# Refining a Minibinder Against a Phage Tail Protein

The target is a phage tail protein from Pseudomonas, and the sequence used here may be a single domain of it. The binder is a 67-residue minibinder. Structures and binding outcomes here all come from computation; none has been measured in a laboratory.

Target sequence: MKYATFNDDGRVACVYNDETVMIVPSGAYSLTQEQWDQRTALVLVDGEVAICPPPDVSGVYQWNGNKWVINADAQEQATIAQAISWRDALLRSAAMRMAPLQDAMDLGEATADEQEQLRVWKNYRVQLNRIEQQPGFPNSIEWPEPPFKDADQGD

Starting binder sequence: SISEISPPLDDPGDEEAVKALLRKYLSPEEISELVIYEEGGFLVILAPERYVRKVLAAVEEFLRRKQ

Predicted structure:
Amino acid sequence: MKYATFNDDGRVACVYNDETVMIVPSGAYSLTQEQWDQRTALVLVDGEVAICPPPDVSGVYQWNGNKWVINADAQEQATIAQAISWRDALLRSAAMRMAPLQDAMDLGEATADEQEQLRVWKNYRVQLNRIEQQPGFPNSIEWPEPPFKDADQGD
Amino acid sequence: SISEISPPLDDPGDEEAVKALLRKYLSPEEISELVIYEEGGFLVILAPERYVRKVLAAVEEFLRRKQ
Repeated sequence: MKYATFNDDGRVACVYNDETVMIVPSGAYSLTQEQWDQRTALVLVDGEVAICPPPDVSGVYQWNGNKWVINADAQEQATIAQAISWRDALLRSAAMRMAPLQDAMDLGEATADEQEQLRVWKNYRVQLNRIEQQPGFPNSIEWPEPPFKDADQGD
Repeated sequence: SISEISPPLDDPGDEEAVKALLRKYLSPEEISELVIYEEGGFLVILAPERYVRKVLAAVEEFLRRKQ
């Protein structure tokens, strides 16, 4: 026996699969097997259980009682999170490129080219760390250009 | 027989809140007989029939706290 309860806005709240009829939650609706298989997408509209998934898996949609609408705060947080995730990936890549250059500097063996490359990578990381201070953040970010040498642009 | 009771995981910390409430209503031995995993925005709780009432009590309290 498969059941669901619903929030006041009509979104699915809790689901139950009870192989006995001993426990039926108050206000629960019986589910078909198809509805059970898609139980994360259930809504209650006009007293009827329906399968209505969000338009995509972005996590920025909110059920308004009748349809999925974009939650502006969720959209803003998703945009910020994507920008931070991308910045952190670029910082990790930069750290990998800088580590041998820093070793050469620490050993007193850095060539003039290695010293200059280290300085350029340090400036790049400083610019990455400041993207949150840009007036266009997070919607219009001026990403610094990674200072790859031609041989480093393999991917 | 096995029953499933699957509360929603809408907010950060919901999984731990449900688990804390399960510890309120069930002993560690009883909890060890549950199968608990996350699927599709739910915390799936598979319970032997003898524990279903205790699991329901925990889940219903969790749902009340979210209001």

The site centers on a target strand running from A13 to D18. Around it lie the loop residues R11 and V12, the loop residues R39 and T40, the loop residue I23, and W36 on a helix.

In the starting model, the binder's first strand lies along the target strand. The backbones of binder E4 and S6 hydrogen-bond with those of target N17 and V15, S3 hydrogen-bonds to D18, and I5 packs against Y16. E4 also rests on W36, and P8, in the loop that follows, covers A13. On binder strand 3, F42 packs against V12, V15, R39 and T40, while E39 on strand 2 forms a salt bridge with R39. On binder helix 3, V52 and L56 both pack against I23.

Each step tests one or more swaps on the current lead, the best-ranked design so far.

## Step 1: S1->A/S3->D/V59->A

This step trims S1 and V59 to alanine and gives S3 an acidic side chain. The variant ranks worse, so the starting design remains the current lead. Before the swaps, S3 hydrogen-bonds to target D18, while S1 and V59 only graze T20 and C14. The variant's pose is too uncertain to show new contacts. One likely problem is S3->D, which sets a negative charge near the negative D18.

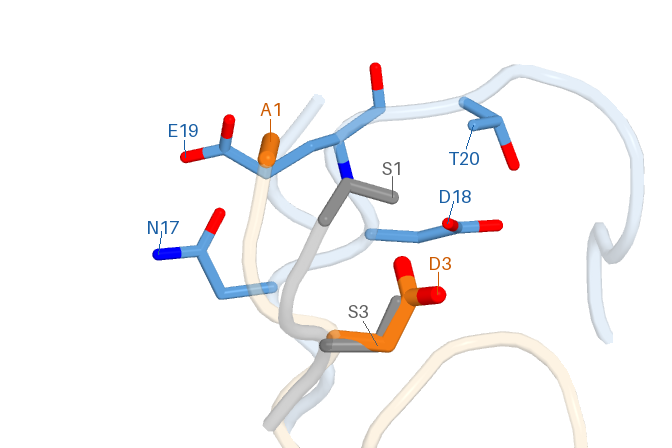
S1->A and S3->D laid onto the earlier pose, near target N17, D18, E19 and T20, with old side chains gray, new ones orange and target residues blue. The close-ups each come from a single predicted structure, whose polar contacts are dashed; some don't hold up in repeat predictions, and the text doesn't count them.

## Step 2: E39->P/E49->D/R53->L

Here strand 2 receives a proline, and helix 3 receives a shorter acid at 49 and a neutral leucine at 53. The variant underperforms the current lead in silico and is set aside. E39 had paired with target R39, while E49 and R53 made slight contact with T20 and I23. No replacement contacts can be read reliably. Proline generally suits a strand poorly, so E39->P may disturb the binder itself.

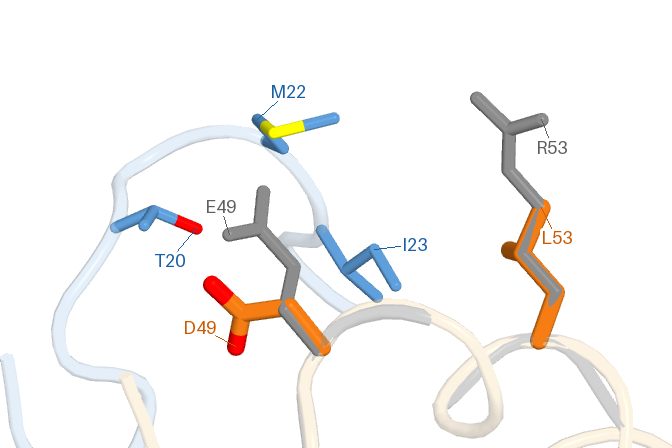
E49->D and R53->L laid onto the earlier pose, near target T20, M22 and I23.

## Step 3: S3->N/S6->A/L56->Y

Two serines on strand 1 change, to asparagine and alanine, and L56 on helix 3 becomes tyrosine. Predicted binding is reduced, and the lead stays put. The original residues hydrogen-bond to D18, pair with and pack on V15, and pack on I23, respectively. The new pose is unresolved. Tyrosine is bulkier and more polar than leucine, which may suit the greasy I23 less well.

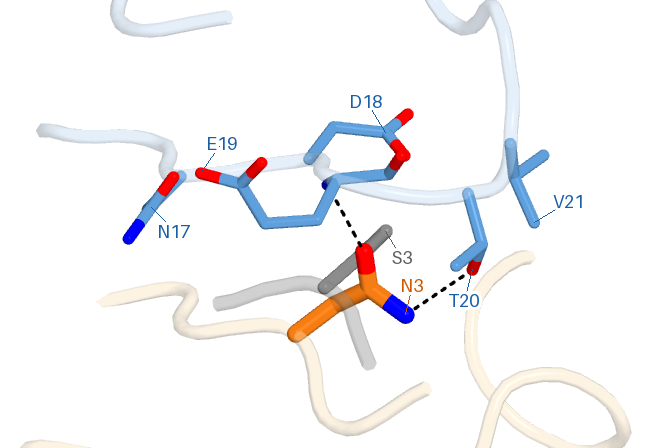
S3->N near target N17, D18, E19, T20 and V21.

## Step 4: E4->L/S6->G/L56->F

Strand 1 takes a leucine at 4 and a glycine at 6, while L56 becomes phenylalanine. The result is inferior by the score, and the lead is kept. E4 and S6 supply the backbone pairing to N17 and V15, and L56 packs on I23; the model does not settle on what replaces them. Glycine's flexibility may weaken the strand, though the three swaps cannot be separated.

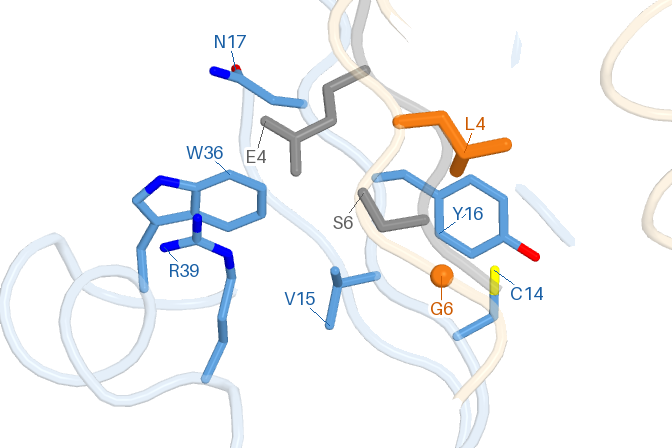
E4->L and S6->G laid onto the earlier pose, near target C14, V15, Y16, N17, W36 and R39.

## Step 5: F42->W/V52->A

F42 on strand 3 becomes tryptophan, and V52 on helix 3 shrinks to alanine. The pair ranks far better and becomes the current lead. W42 still packs on V12, V15 and R39, adds C14, and now hydrogen-bonds to T40. A52 keeps its packing on I23. Elsewhere, P7 gains C14 and Q67 hydrogen-bonds to N7, although E39 loses its salt bridge with R39. Tryptophan's larger aromatic surface and polar group plausibly help, but V52->A may contribute too.

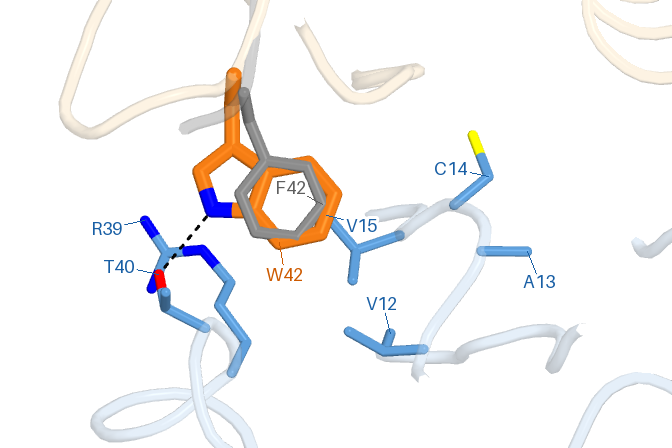
F42->W near target V12, A13, C14, V15, R39 and T40.

## Step 6: E4->Q/D11->E/W42->F

E4 loses its charge, D11 in the loop becomes a longer acid, and W42 returns to phenylalanine. The variant falls far below the current lead, which is retained. W42 had covered V12, C14, V15 and R39 and bonded to T40; E4 had paired with N17 and packed on W36; D11 had no stable partner. The variant's contacts are unclear, but phenylalanine lacks the polar group needed for the bond to T40.

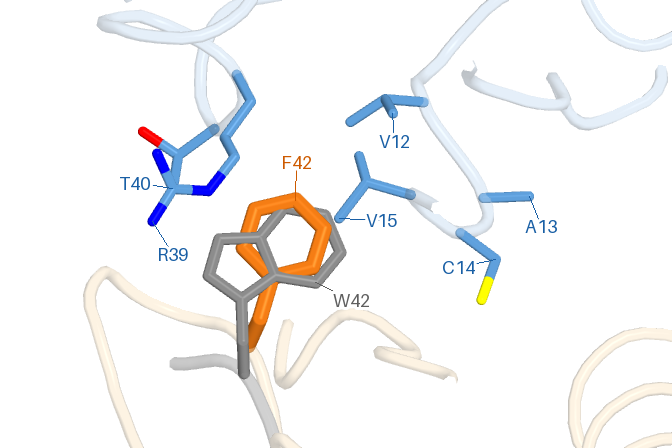
W42->F near target V12, A13, C14, V15, R39 and T40.

## Step 7: S1->D/E4->V/A52->L

The first residue becomes acidic, E4 becomes valine, and A52 grows to leucine. Predicted binding is strongly reduced, so the lead does not change. E4 had engaged N17 and W36, A52 had packed on I23, and S1 had only brushed T20. The new arrangement is too uncertain to describe. The larger leucine may crowd the space near I23.

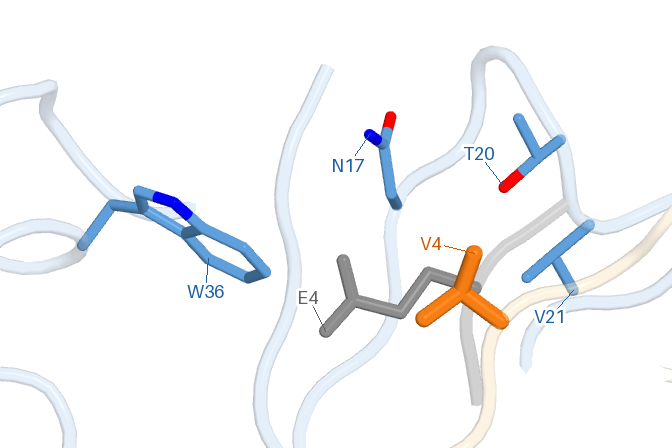
E4->V near target N17, T20, V21 and W36.

## Step 8: P7->Y/V59->I

P7, at the end of strand 1, becomes tyrosine, and V59 on helix 3 gains a little bulk as isoleucine. The variant ranks worse and is not carried forward. Y7 still packs on C14, and I59 touches it as lightly as valine did. The neighbors suffer: P8 lets go of A13, and W42 loses both C14 and its hydrogen bond to T40. Tyrosine's extra size may be displacing them.

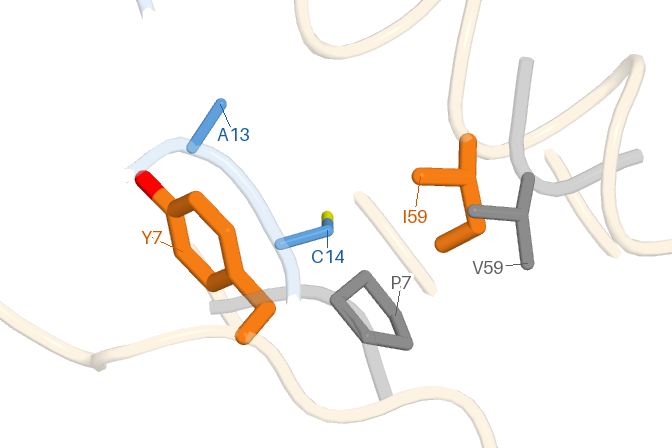
P7->Y and V59->I near target A13 and C14.

## Step 9: S6->R/P7->Y

Tyrosine at 7 now comes with arginine in place of the small S6. The combination is far inferior by the score, and the lead stands. S6 had paired its backbone with V15, and P7 had packed on C14; neither contact can be traced with confidence in the variant. A long, charged arginine is a drastic replacement for serine and may fit poorly here.

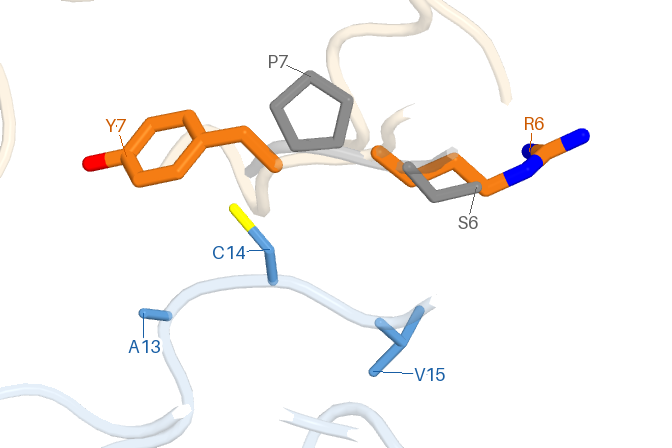
S6->R and P7->Y near target A13, C14 and V15.

## Step 10: V59->R/L63->F

Both swaps sit on helix 3: V59 becomes arginine, and L63 becomes phenylalanine. The variant is expected to reduce affinity greatly, and the lead is unchanged. V59 had touched C14 lightly, and L63 had packed on it. The model gives no dependable view of the new contacts. Placing a positive charge at this largely nonpolar contact is a plausible cost.

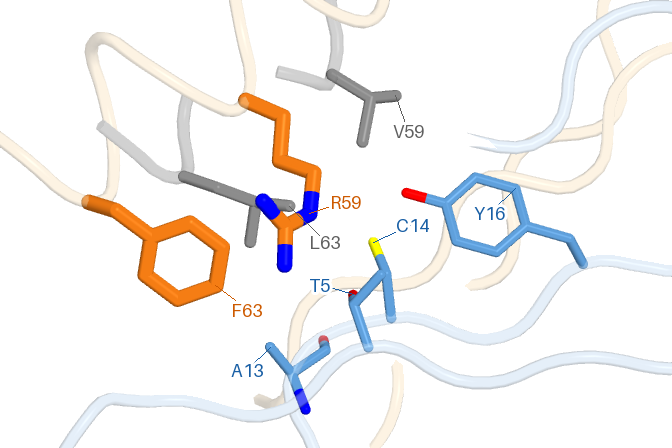
V59->R and L63->F near target T5, A13, C14 and Y16.

## Step 11: I2->T/P8->M/E49->Q

I2 becomes the more polar threonine, P8 becomes methionine, and E49 loses its charge as glutamine. The trio outperforms the previous design in silico and becomes the current lead. M8 packs on V12 and T40, and its backbone hydrogen-bonds with that of A13. Q49 hydrogen-bonds to T20, which E49 had merely approached, while T2 touches N17 as slightly as before. In exchange, A52 loses I23 and L63 loses C14. Methionine's long, flexible side chain may explain the wider reach at position 8, but the gain belongs to the trio.

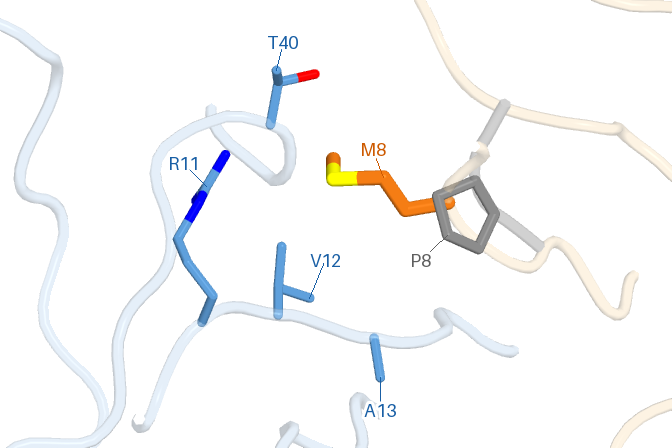
P8->M near target R11, V12, A13 and T40.

## Step 12: E60->K/Q67->K

Two lysines enter, one on helix 3 and one near the chain's end. Predicted binding is roughly unchanged, and the lead is kept. K67 forms a salt bridge with D8, as opposite charges allow, but K60 gives up a faint contact with P25, and Q49 loses its hydrogen bond to T20. The gain and losses may cancel.

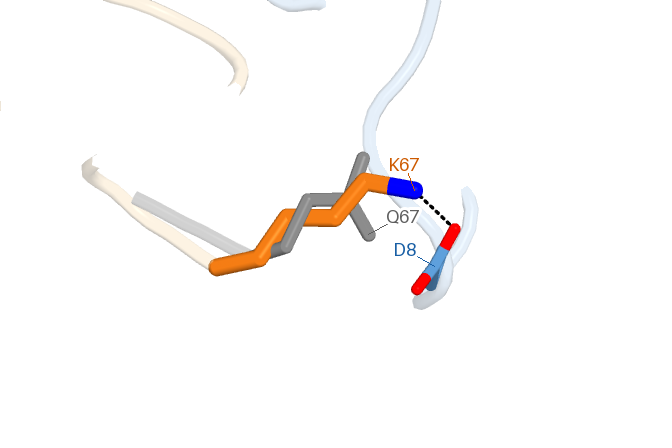
Q67->K near target D8.

## Step 13: P7->F/R53->K/E60->Y

P7 and E60 become aromatic, while R53 keeps its positive charge as lysine. The variant ranks far worse, leaving the lead in place. Y60 gains packing on Y16 and P25, F7 still packs on C14, and K53 still packs on I23. However, M8 loses its backbone bond with A13 and its packing on T40, and W42 leaves C14. The bulky F7 may disturb these neighbors, outweighing what Y60 adds.

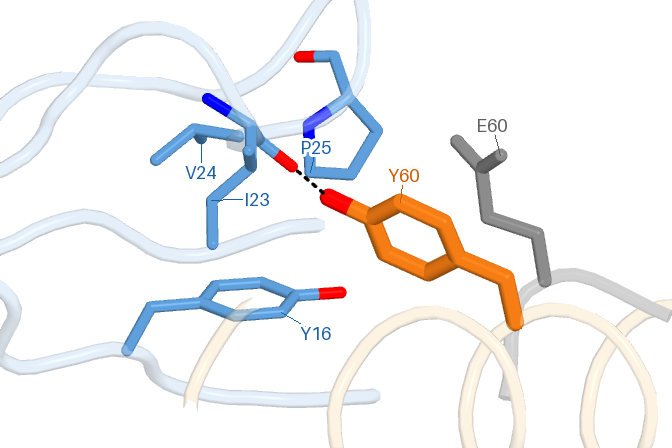
E60->Y near target Y16, I23, V24 and P25.

## Step 14: P7->D/E60->V/L63->V

P7 becomes acidic, and E60 and L63 both become valine. Predicted binding drops sharply, so the lead remains. D7 still packs on C14, and V60 stays only in slight contact with P25. V63 merely skims A13 and C14, where L63 had packed on A13, and E4 loses W36. Valine's smaller side chain may account for the weaker contact at 63, but not necessarily for the whole drop.

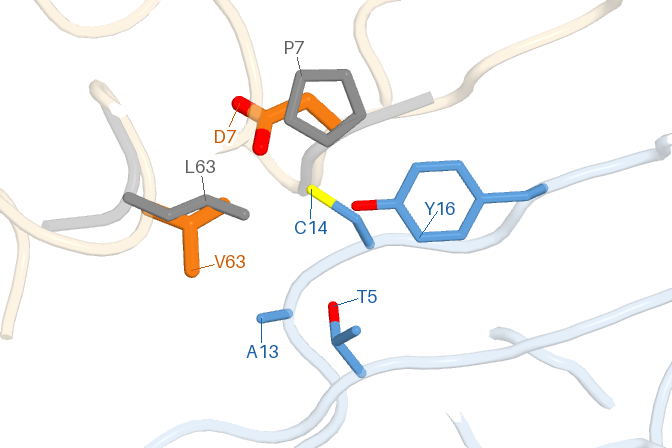
P7->D and L63->V near target T5, A13, C14 and Y16.

## Step 15: S1->H/W42->Q/V59->I

The large aromatic W42 becomes glutamine, alongside histidine at 1 and isoleucine at 59. The score is about level with the lead, which is retained. Q42 keeps only its packing on T40, losing V12, C14, V15, R39 and the hydrogen bond. H1 finds no stable partner, and I59 still just touches C14. Elsewhere, M8 adds A13, D10 forms a salt bridge with R11, and R53's side chain hydrogen-bonds to the backbone of M22. These new polar and charged contacts may compensate.

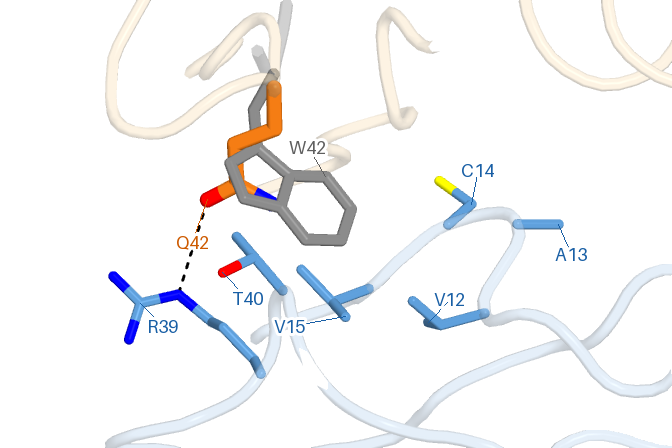
W42->Q near target V12, A13, C14, V15, R39 and T40.

## Step 16: P7->T/L56->A/Q67->E

P7 becomes threonine, L56 shrinks to alanine, and Q67 becomes acidic. The variant is inferior by the score and is dropped. T7's side chain hydrogen-bonds to the backbone of A13, but its packing on C14 is gone. A56 only grazes I23 and loses P25, while E67 sits near the like-charged D8. S3, I5 and M8 gain packing on D18, I23 and R11; M8 loses T40, and W42 loses C14 and R39. Alanine's small size offers a likely reason for the lost packing at 56.

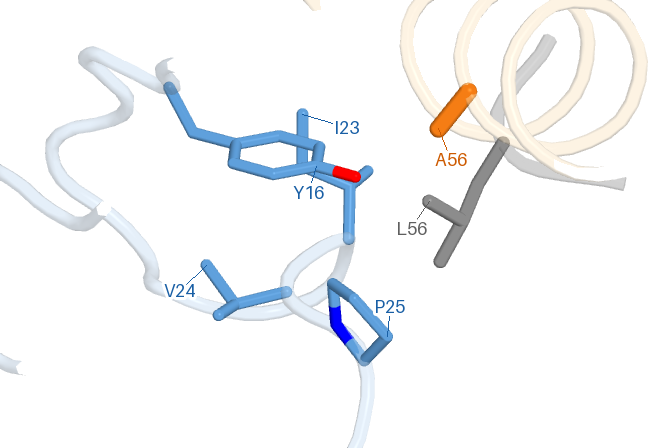
L56->A near target Y16, I23, V24 and P25.

## Step 17: E4->Q/M8->P/W42->F

E4 becomes neutral, while positions 8 and 42 return to their starting residues. This variant ranks far below the lead, which holds. Q4 retains every contact of E4, so the lost charge costs no visible contact. P8 packs only on A13, and F42 loses C14, R39 and the bond to T40. P7 also leaves C14. S3 packs on D18, E39 regains its salt bridge with R39, and L63 regains C14, yet the ranking still falls. The smaller nonpolar surface of F42 may contribute.

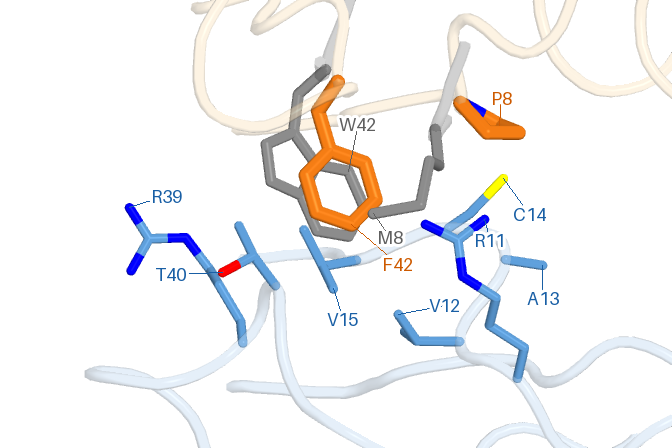
M8->P and W42->F near target R11, V12, A13, C14, V15, R39 and T40.

## Step 18: L56->V/Q67->S

L56 is trimmed to valine, and Q67 to serine. Predicted binding is essentially unchanged, and the lead stays. V56 still packs on I23 and P25; S67 loses only a faint contact with D8. Valine apparently retains enough nonpolar surface here.

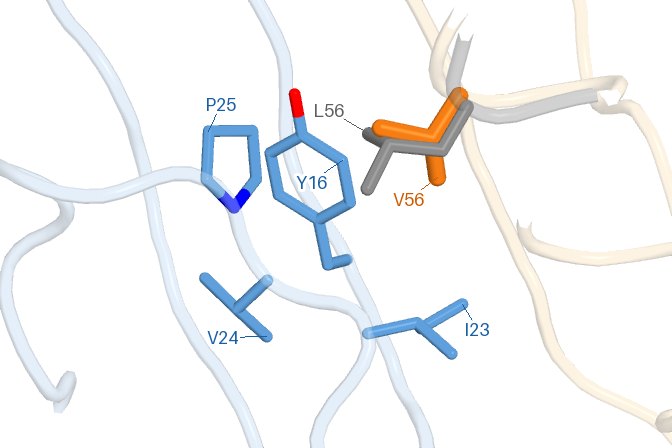
L56->V near target Y16, I23, V24 and P25.

## Step 19: D10->Q/R53->K

D10 in the loop loses its charge, and R53 on helix 3 becomes lysine. The variant scores about the same as the lead, which is kept. Q10 lightly touches N7 and V12, where D10 touched only N7. K53 makes slighter contact with I23 than R53 did, but keeps the positive charge, perhaps limiting the effect.

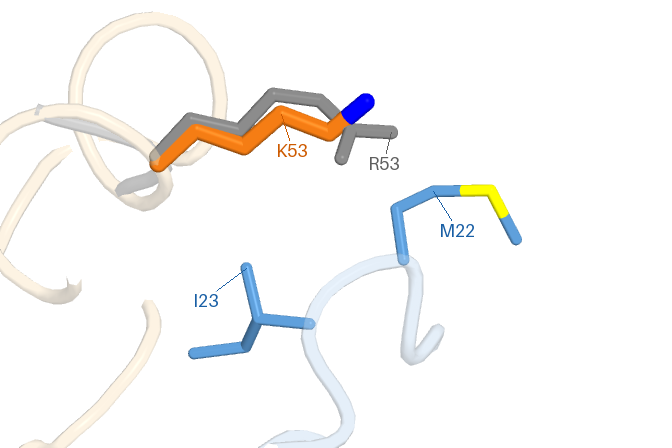
R53->K near target M22 and I23.

## The best-ranked design

The design from step 11 finishes as the overall best, ranked far above the start. It carries I2->T, P8->M, F42->W, E49->Q and V52->A.

Final binder sequence: STSEISPMLDDPGDEEAVKALLRKYLSPEEISELVIYEEGGWLVILAPQRYARKVLAAVEEFLRRKQ

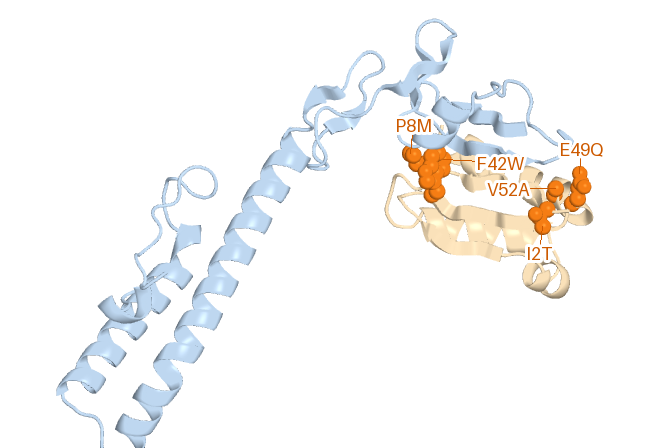
The whole final complex, with the target pale blue, the binder pale orange and the side chains that differ from the start shown as orange spheres.

## What this target wants from a binder

The predictions favor a binder strand that pairs with target N17 and V15 through its backbone at positions 4 and 6. Small S6 is the safest choice, since every variant containing a replacement ranks lower. Position 4 need not be acidic to keep its contacts, although no variant with a swap there ranks well. S3 suits D18; both tested alternatives appear in weaker variants.

At position 7, compact proline is favored over aromatic, acidic or threonine replacements, always with the caution that other swaps came along. Methionine at 8 and tryptophan at 42 join the best design and cover V12, A13, C14, V15, R39 and T40 between them. Tryptophan is not proven essential, because a variant with glutamine there scores about level.

On helix 3, position 56 wants a midsized nonpolar side chain against I23 and P25: leucine or valine, rather than alanine or a large aromatic. Leucine at 63 is favored over phenylalanine or valine, and alanine at 52 over leucine, though none of these is isolated. Glutamine at 49 can reach T20. Near D8, avoid adding negative charge; positive charge makes a salt bridge but brings no predicted overall gain. A new contact helps only if its neighbors keep theirs.